# Designing an antibody against an AbiEi antitoxin

A lysine on a strand of the target lies between the antibody's variable domains, touched by both. The target is a transcriptional regulator from Burkholderiales, the AbiEi antitoxin of a type IV toxin–antitoxin system, possibly shown as just one domain. Every structure and effect on binding described here comes from computation, not experiment.

Target: MRKGQGMKKNSSQIVLDAVNEQHAAQKIATRETLEVATGLKRSVLDDRLAVLVDRGEIWRVKAGVFMPAPTFAPPRAVSVTMLPGGATKVEIGDHCLELTPAEARMLAKTIRGHAQEFDRIEAE

Starting Fv: VH: EVQLVESGGGVVQPGGSLRLSCVASGFTLSLYVMNWVRQAPGKGLEWVAFVIPGANLKYYAESVRGRFTISRDDSKNTVFLQMDSLRPEDTAIYYCAKLSYGYVGTEEHFVMEHWGQGTLVTVSS VL: QSALTQPASVSGSPGQSITISCTGTSSDIERYEELSWYRQHPGEAPKAIIFDVSNRLSGISNRFSGSKFGNTASLTISGLQAEDEADYYCAADTDSGNTLFGGGTKVTVL

Folding the sequences together gives this model.
């Protein structure tokens, strides 16, 4: 189907390789250094960076600054279900917790706080 | 509550050295970019350096590159600024600042939300 | 910082609206990210008030608003109060990953 597949990369792979190479060389990967290294137009570079961040392949640690995503063990399946009567079931792999409505609200706020340091959404 | 407490400032002669410390509490230091920002007397703010999470990779303002070294010890919740070859123009209050992140809708954004009260460095002959 | 220009001072009477400009030396504002504003009362550390051009941090009065048009960002303080007397800095994150600060604007409430 594709001739020379091992010699061609799509633009997302080109960006990912540049992030990994700069990090391995102990350089901070920035929008500027990635634009130079890849030769991609700014708009294309930005789109690919967004995709790679969304996929969890790279980590955006600051505006315009990227690094390879940390390596973790493969994730276990996670599910959250509202049960009849309002309790919440949380499943992670083979573990299961049943939370009261108050516990579920506390957990949601706590986890959100760790992921978001400031929250513009007013209490509604 | 997030708190940042700087220390290690003082009076030093040109060519001297100082090591600043920033002790953090109320958050997991290892998840955040940390900054040093300085302010000379009667002047504006100047970004000095940052260090990224998880890796000890660092970036410096041109005015201090080669003379200052930022570092972090996440096990002690502390950020450091080693200042060597100090000059009179380095005289400033030095602030440690945490780069906070959050979401507006689905977009992630950053700002230096939390600052220490600063430590004064005076370089005079 | 030489890349972001602010007026040295702006003054107004209580209840008035004032605007502080922040202009790049070229297309800096259009190109840079995380356009933000910081307030610093005398003898205190800076405090973030606005991020991403126009978004207020929690606890910041809706009297503060931010906007951007072309290479100029603006901070507007409506209903000016004595407590608004402070130094105000714009800031932006560059493509190199560092943060530039404007020179600062002293706001005086008459």
């Amino acid at each position: 189907m594709r001739k020379g597949q091992g010699m061609k990369k799509n633009s997302s792979q080109i960006v990912l390789d540049a992030v990994n190479e700069q990090h391995a060389a102990q350089k901070i990967a920035t929008r500027e250094t990635l634009e130079v290294a890849t030769g991609l137009k700014r708009s294309v570079l930005d789109d690919r960076l967004a995709v790679l961040v969304d996929r969890g392949e790279i980590w955006r640690v600051k505006a315009g600054v990227f690094m390879p995503a940390p390596t973790f063990a493969p994730p276990r399946a996670v599910s959250v279900t509202m049960l009849p009567g309002g309790a919440t079931k949380v499943e992670i792999g083979d573990h299961c917790l049943e939370l009261t409505p108050a516990e579920a609200r506390m957990l949601a706020k706590t986890i959100r706080g760790h992921a978001q340091e400031f929250d513009r959404i007013e209490a509604e | 509550e997030v708190q940042l407490v700087e220390s290690g400032g003082g009076v030093v002669q040109p060519g001297g050295s100082l090591r600043l410390s920033c002790v953090a509490s109320g958050f997991t230091l290892s998840l955040y970019v940390m900054n040093w920002v300085r302010q000379a007397p009667g002047k504006g703010l100047e970004w000095v350096a940052f260090v990224i999470p998880g890796a000890n990779l660092k970036y410096y303002a041109e005015s201090v590159r080669g003379r200052f070294t930022i570092s972090r010890d996440d096990s002690k919740n502390t950020v450091f600024l080693q200042m060597d070859s100090l000059r009179p123009e380095d005289t400033a209050i030095y602030y440690c600042a945490k780069l906070s992140y959050g979401y507006v809708g689905t977009e992630e954004h950053f700002v230096m939300e939390h600052w220490g009260q600063g430590t004064l460095v005076t370089v005079s002959s | 910082q030489s890349a972001l220009t602010q007026p040295a001072s702006v003054s107004g009477s209580p209840g008035q609206s004032i605007t502080i400009s922040c202009t790049g030396t070229s297309s800096d504002i259009e190109r840079y990210e995380e356009l933000s504003w910081y307030r610093q009362h005398p003898g205190e550390a800076p405090k973030a008030i606005i991020f991403d051009v126009s978004n207020r941090l929690s606890g910041i009065s809706n009297r503060f608003s931010g906007s951007k048009f072309g290479n100029t960002a603006s901070l507007t303080i409506s209903g000016l109060q004595a407590e608004d007397e402070a130094d105000y800095y714009c800031a932006a994150d560059t493509d190199s990953g560092n943060t530039l600060f404007g020179g600062g604007t002293k706001v005086t409430v008459l």

Numbering is sequential along each chain. Residues marked VH or VL belong to the binder, and all others to the target. That central lysine is Lys62, flanked by Arg60, Val61 and Ala63. Each variant is built on the current lead, initially the starting Fv, and compared with it.

## Variant 1

Q: What does VL N98Y do in CDR-L3?

A: It is predicted to be neutral, and the lead stays. Asparagine and tyrosine both only graze Lys62, so the aromatic ring seems to find little to pack against.

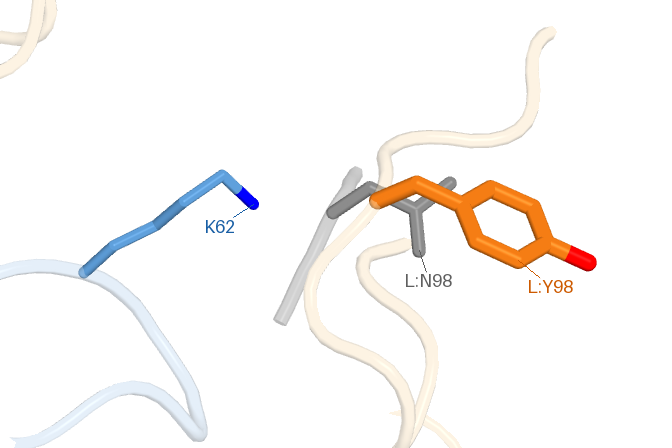
VL N98Y beside Lys62, with the old side chain gray, the new one orange and target residues blue. The close-ups each come from a single predicted structure, whose polar contacts are dashed; only those that persist from model to model count as bonds in the text.

## Variant 2

Q: How do VH Y101F, Y103D and H114T in CDR-H3 fare with VL D95N in CDR-L3?

A: The variant underperforms in silico and is dropped. VL Asp95 forms salt bridges with Arg31 and Arg42, which neutral asparagine reduces to hydrogen bonds. The pose shifts, and VL Glu33 loses its bridges to Arg31 and Arg60. The VH replacements alter only faint or absent contacts. Lost charge pairing may explain the decline, but no replacement is tested alone.

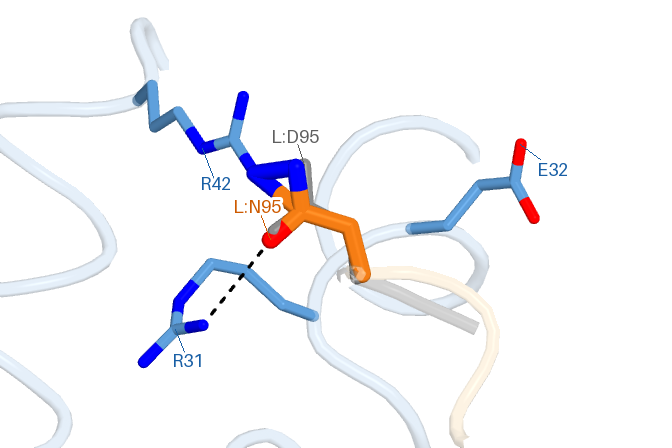
VL D95N with Arg31, Glu32 and Arg42.

## Variant 3

Q: What follows from VH L31V and Y32F in CDR-H1, VH S100G in CDR-H3 and VL G97S in CDR-L3?

A: This comes out far behind in the prediction and is discarded. In the lead, VH Leu31 brushes Trp59, VH Tyr32 and Ser100 touch Glu117, and VL Gly97 makes a backbone hydrogen bond to Lys62. The variant cannot be placed reliably, so its contacts are unknown. Serine may crowd a spot suited to glycine, though any of the replacements could be responsible.

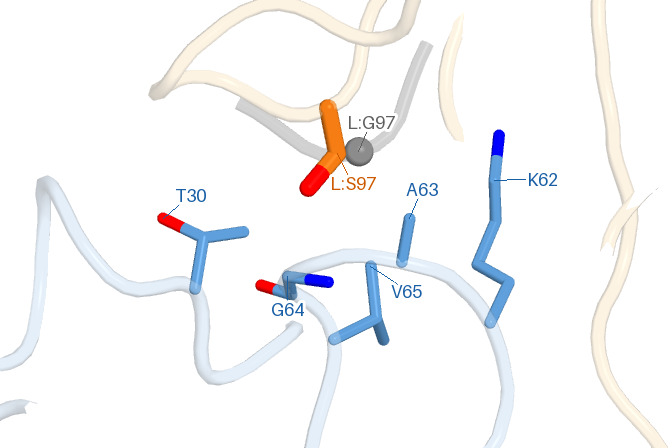
VL G97S with Thr30, Lys62, Ala63, Gly64 and Val65.

## Variant 4

Q: What about VH L57S in CDR-H2, VL E33S and E34F in CDR-L1, and VL D95P?

A: The result is expected to be a weaker binder, so the lead stands. Removing these VL acids erases their salt bridges to Arg31, Arg42 and Arg60, and the pose moves. VL Phe34 still rests on Ala63, but VL Pro95 only skims its neighbours. The smaller VH Ser57 keeps Ile28 and loses Gln26. Both lost charge pairing and thinner packing plausibly contribute.

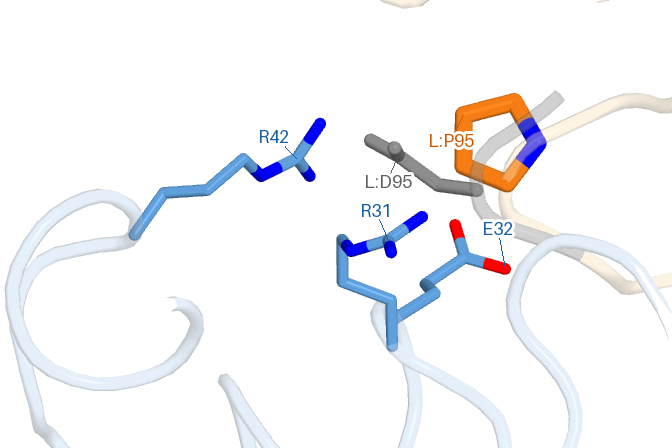
VL D95P with Arg31, Glu32 and Arg42.

## Variant 5

Q: What happens with VH V33W in CDR-H1, VH S100H, VL R31I in CDR-L1 and VL N98K?

A: Together they are predicted to be strongly deleterious, and none is kept. No trustworthy complex emerges. In the lead, VH Val33 fits against Val61 and Lys62, where tryptophan may be too bulky, while VH Ser100 grazes Glu117. Removing VL Arg31 should ease repulsion from Arg42, but VL Lys98 could introduce repulsion from Lys62. These effects cannot be separated.

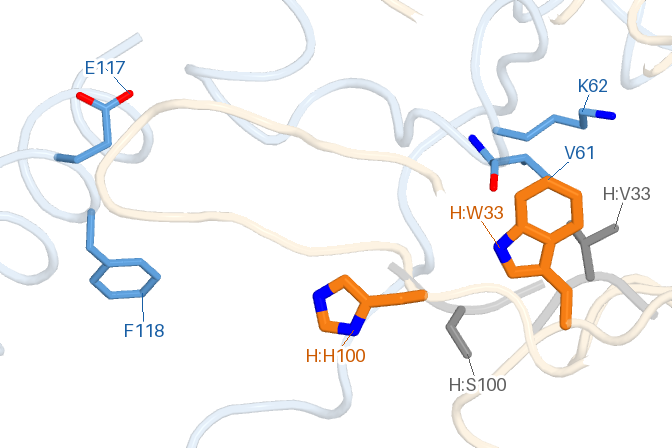
VH V33W and S100H with Val61, Lys62, Glu117 and Phe118.

## Variant 6

Q: How does CDR-H3 respond to VH S100A and V104I?

A: The pair is predicted to weaken binding and is set aside. VH Ile104 reaches Phe118 and Ile121, where valine had no lasting contact, while VH Ala100 loses the light touch on Glu117. The pose shifts, separating VH Phe50 from Ile28 and VH Pro53 from Val61, and breaking VH Glu108's backbone hydrogen bond to Arg60. The new hydrophobic contacts apparently fail to repay those losses.

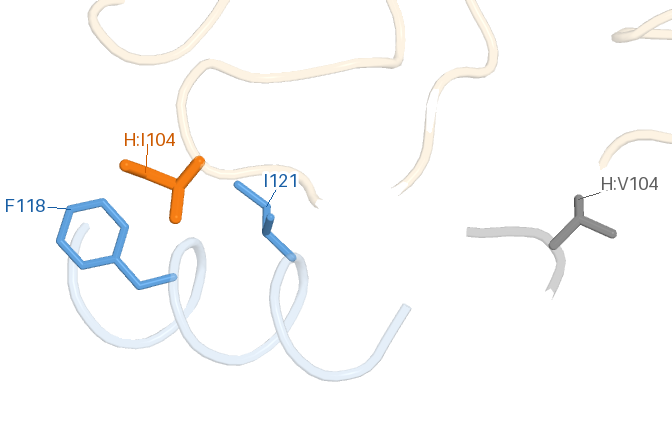
VH V104I with Phe118 and Ile121, the old binder laid onto the new pose.

## Variant 7

Q: What does reversing a charge with VL D95R do?

A: It outperforms in silico and becomes the current lead. Aspartate paired with Arg31 and Arg42. The longer arginine packs along those residues and forms salt bridges with the helical acids Glu35 and Asp46. Its backbone hydrogen-bonds to the backbones of Arg31 and Glu32.

These gains appear to outweigh both the nearby like charges and the loss of the bridges from VL Glu33 and Glu34 to Arg60. A patch that looks basic can offer acidic partners to a longer side chain.

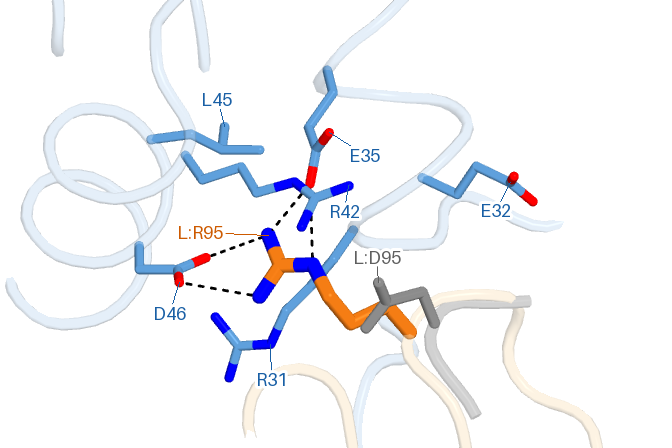
VL D95R with Arg31, Glu32, Glu35, Arg42, Leu45 and Asp46.

## Variant 8

Q: How does VL R95N compare?

A: It comes out behind in the prediction, so arginine stays. Asparagine hydrogen-bonds to Arg42 and makes backbone bonds with Thr30 and Glu32, but the bridges to Glu35 and Asp46 vanish and the pose shifts. Polarity alone seems a poor substitute for length and positive charge.

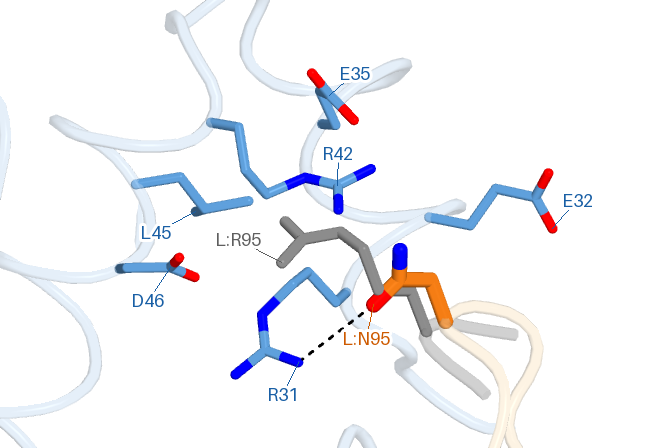
VL R95N with Arg31, Glu32, Glu35, Arg42, Leu45 and Asp46.

## Variant 9

Q: What is the effect of VL E34W in CDR-L1?

A: It is predicted to weaken binding greatly and is rejected. The glutamate only brushes Ala63 in this lead, and tryptophan finds no stable partner. The binder shifts, pulling VL Glu33 off Arg31 and Ala63, while VH Glu108 trades its backbone bond to Arg60 for a salt bridge. The large ring probably disturbs the fit, so a lightly contacting position is not necessarily free to change.

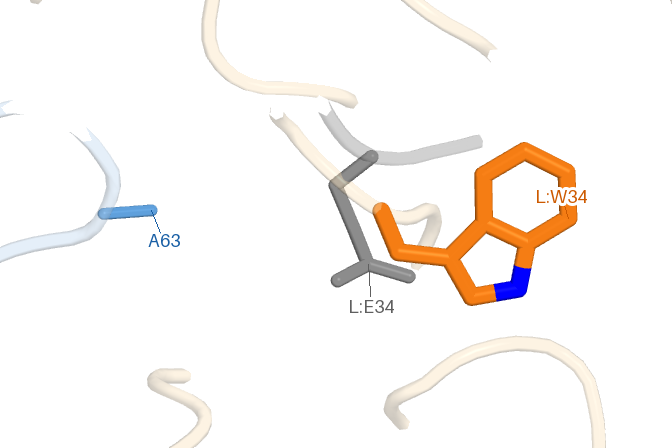
VL E34W beside Ala63.

## Variant 10

Q: What comes of VH L57I in CDR-H2 with VH E108Q in CDR-H3?

A: This is expected to be a stronger binder, and both replacements enter the lead. VH Ile57 keeps leucine's contacts with Gln26 and Ile28 and adds His23. Nearby, VH Ile52 exchanges Ile28 for Met67. VH Gln108 preserves the backbone hydrogen bond to Arg60, which needs no negative charge. Isoleucine's branching may suit this surface, but the credit cannot be divided.

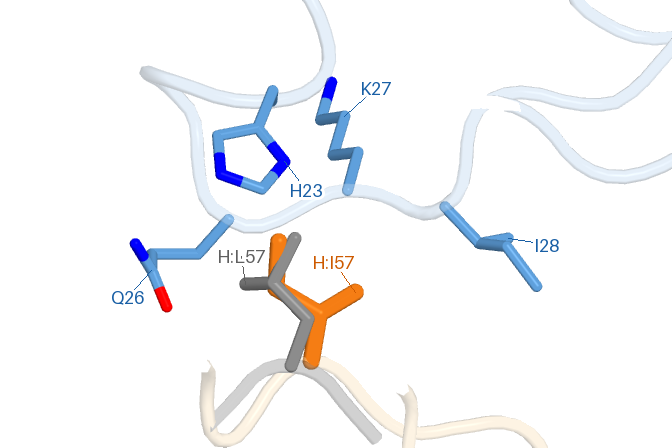
VH L57I with His23, Gln26, Lys27 and Ile28.

## Variant 11

Q: What do VH E107D in CDR-H3 and VL N98D do?

A: They are predicted to be neutral and are not adopted. Neither acid at VH 107 holds onto the target, and VL Asp98 merely grazes Lys62, as asparagine did, without forming a salt bridge. Elsewhere, VH Lys98 and Ser100 gain contacts with Glu117, to no clear benefit.

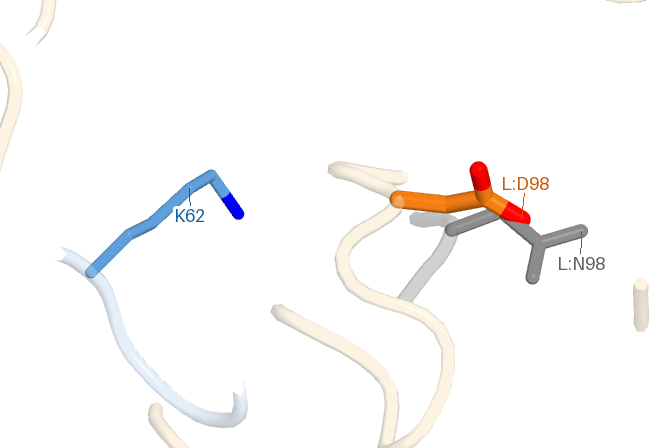
VL N98D beside Lys62.

## Variant 12

Q: How do VH L31N in CDR-H1, VH Y59R in CDR-H2, VL I29G in CDR-L1 and VL N98D fare together?

A: They come out ahead in the prediction, and all pass into the lead. VH Arg59 lies against Ile28 as tyrosine did, and VL Asp98 remains marginal to Lys62. VH 31 and VL 29 have no persistent target contact before or after.

The gains appear elsewhere: VH Val33 packs against Lys62, VH Phe50 reaches Val65, and VL Glu33 regains its bridge to Arg60 while giving up packing on Arg31 and Gly64. VL Arg31 also no longer sits close to Arg42. The loops may settle more favorably, but the contacts single out no replacement.

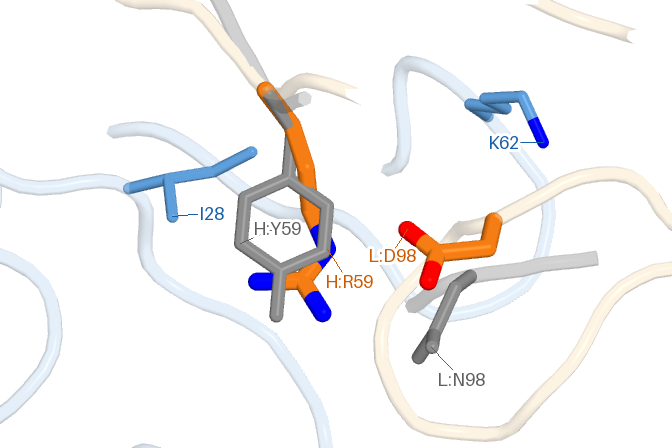
VH Y59R and VL N98D with Ile28 and Lys62.

## Variant 13

Q: What about VH P53I in CDR-H2, VH L99I and Y103F in CDR-H3, and VL D98L?

A: The set underperforms in silico, leaving the lead unchanged. VH Ile53 loses proline's contact with Val61, and VH Phe103 loses tyrosine's faint touch on Phe118 and Asp119. VH Ile99 and VL Leu98 meet Lys62 much as their predecessors did. Other VH contacts with Val61, Val65 and His23 disappear. Proline may help shape CDR-H2, though this variant does not isolate it.

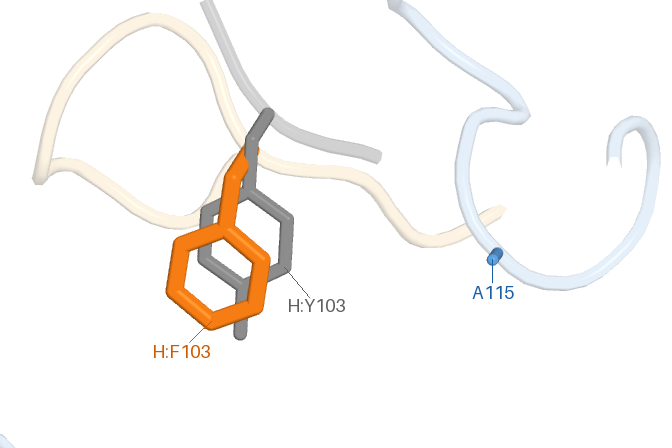
VH Y103F with Ala115.

## Variant 14

Q: What does VL R95P do in CDR-L3?

A: It is predicted to be deleterious and is not kept. Of arginine's contacts, proline retains only the backbone hydrogen bond with Glu32. Packing also rearranges across VH, with Val33 leaving Lys62 and Ile52 leaving Val61. As with asparagine, losing the reach to Glu35 and Asp46 is a likely cause.

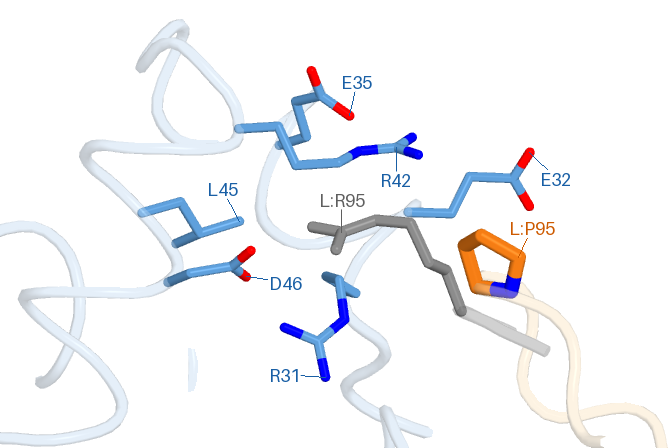
VL R95P with Arg31, Glu32, Glu35, Arg42, Leu45 and Asp46.

## The final design

Variant 12 is the best overall, with a confidently modelled interface and far stronger predicted binding than the start. It carries VH L31N, L57I, Y59R and E108Q, plus VL I29G, D95R and N98D.

Final Fv: VH: EVQLVESGGGVVQPGGSLRLSCVASGFTLSNYVMNWVRQAPGKGLEWVAFVIPGANIKRYAESVRGRFTISRDDSKNTVFLQMDSLRPEDTAIYYCAKLSYGYVGTEQHFVMEHWGQGTLVTVSS VL: QSALTQPASVSGSPGQSITISCTGTSSDGERYEELSWYRQHPGEAPKAIIFDVSNRLSGISNRFSGSKFGNTASLTISGLQAEDEADYYCAADTRSGDTLFGGGTKVTVL

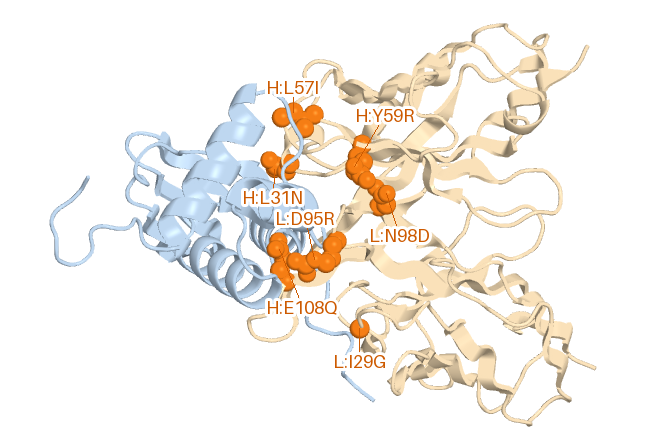
The final complex, with the target pale blue, the binder pale orange and side chains that differ from the start as orange spheres.

## What this target wants

The predictions favor a well-enclosed Lys62, with VH Val33, Phe50, Leu99 and Phe110 packed around it, VL Asp93 supplying a salt bridge, and VL Gly97 and Thr99 adding hydrogen bonds. They favor hydrophobic CDR-H2 side chains, including VH Ile52, Pro53 and Ile57, across the surface formed by Ile28, Val61 and Met67.

Around this core, the preferred model places acids at VL 33 and 34 for Arg60, and a lysine at VH 98 for Glu117. The clearest preference is arginine at VL 95, reaching Glu35 and Asp46, where aspartate, asparagine and proline all do less well in silico. VL 98 appears tolerant.

The predictions argue against tryptophan at VL 34 and against gaining peripheral contacts at the expense of the central fit. More tentatively, since these changes appear only in groups, they discourage enlarging VH Val33 or VL Gly97 and replacing VH Pro53.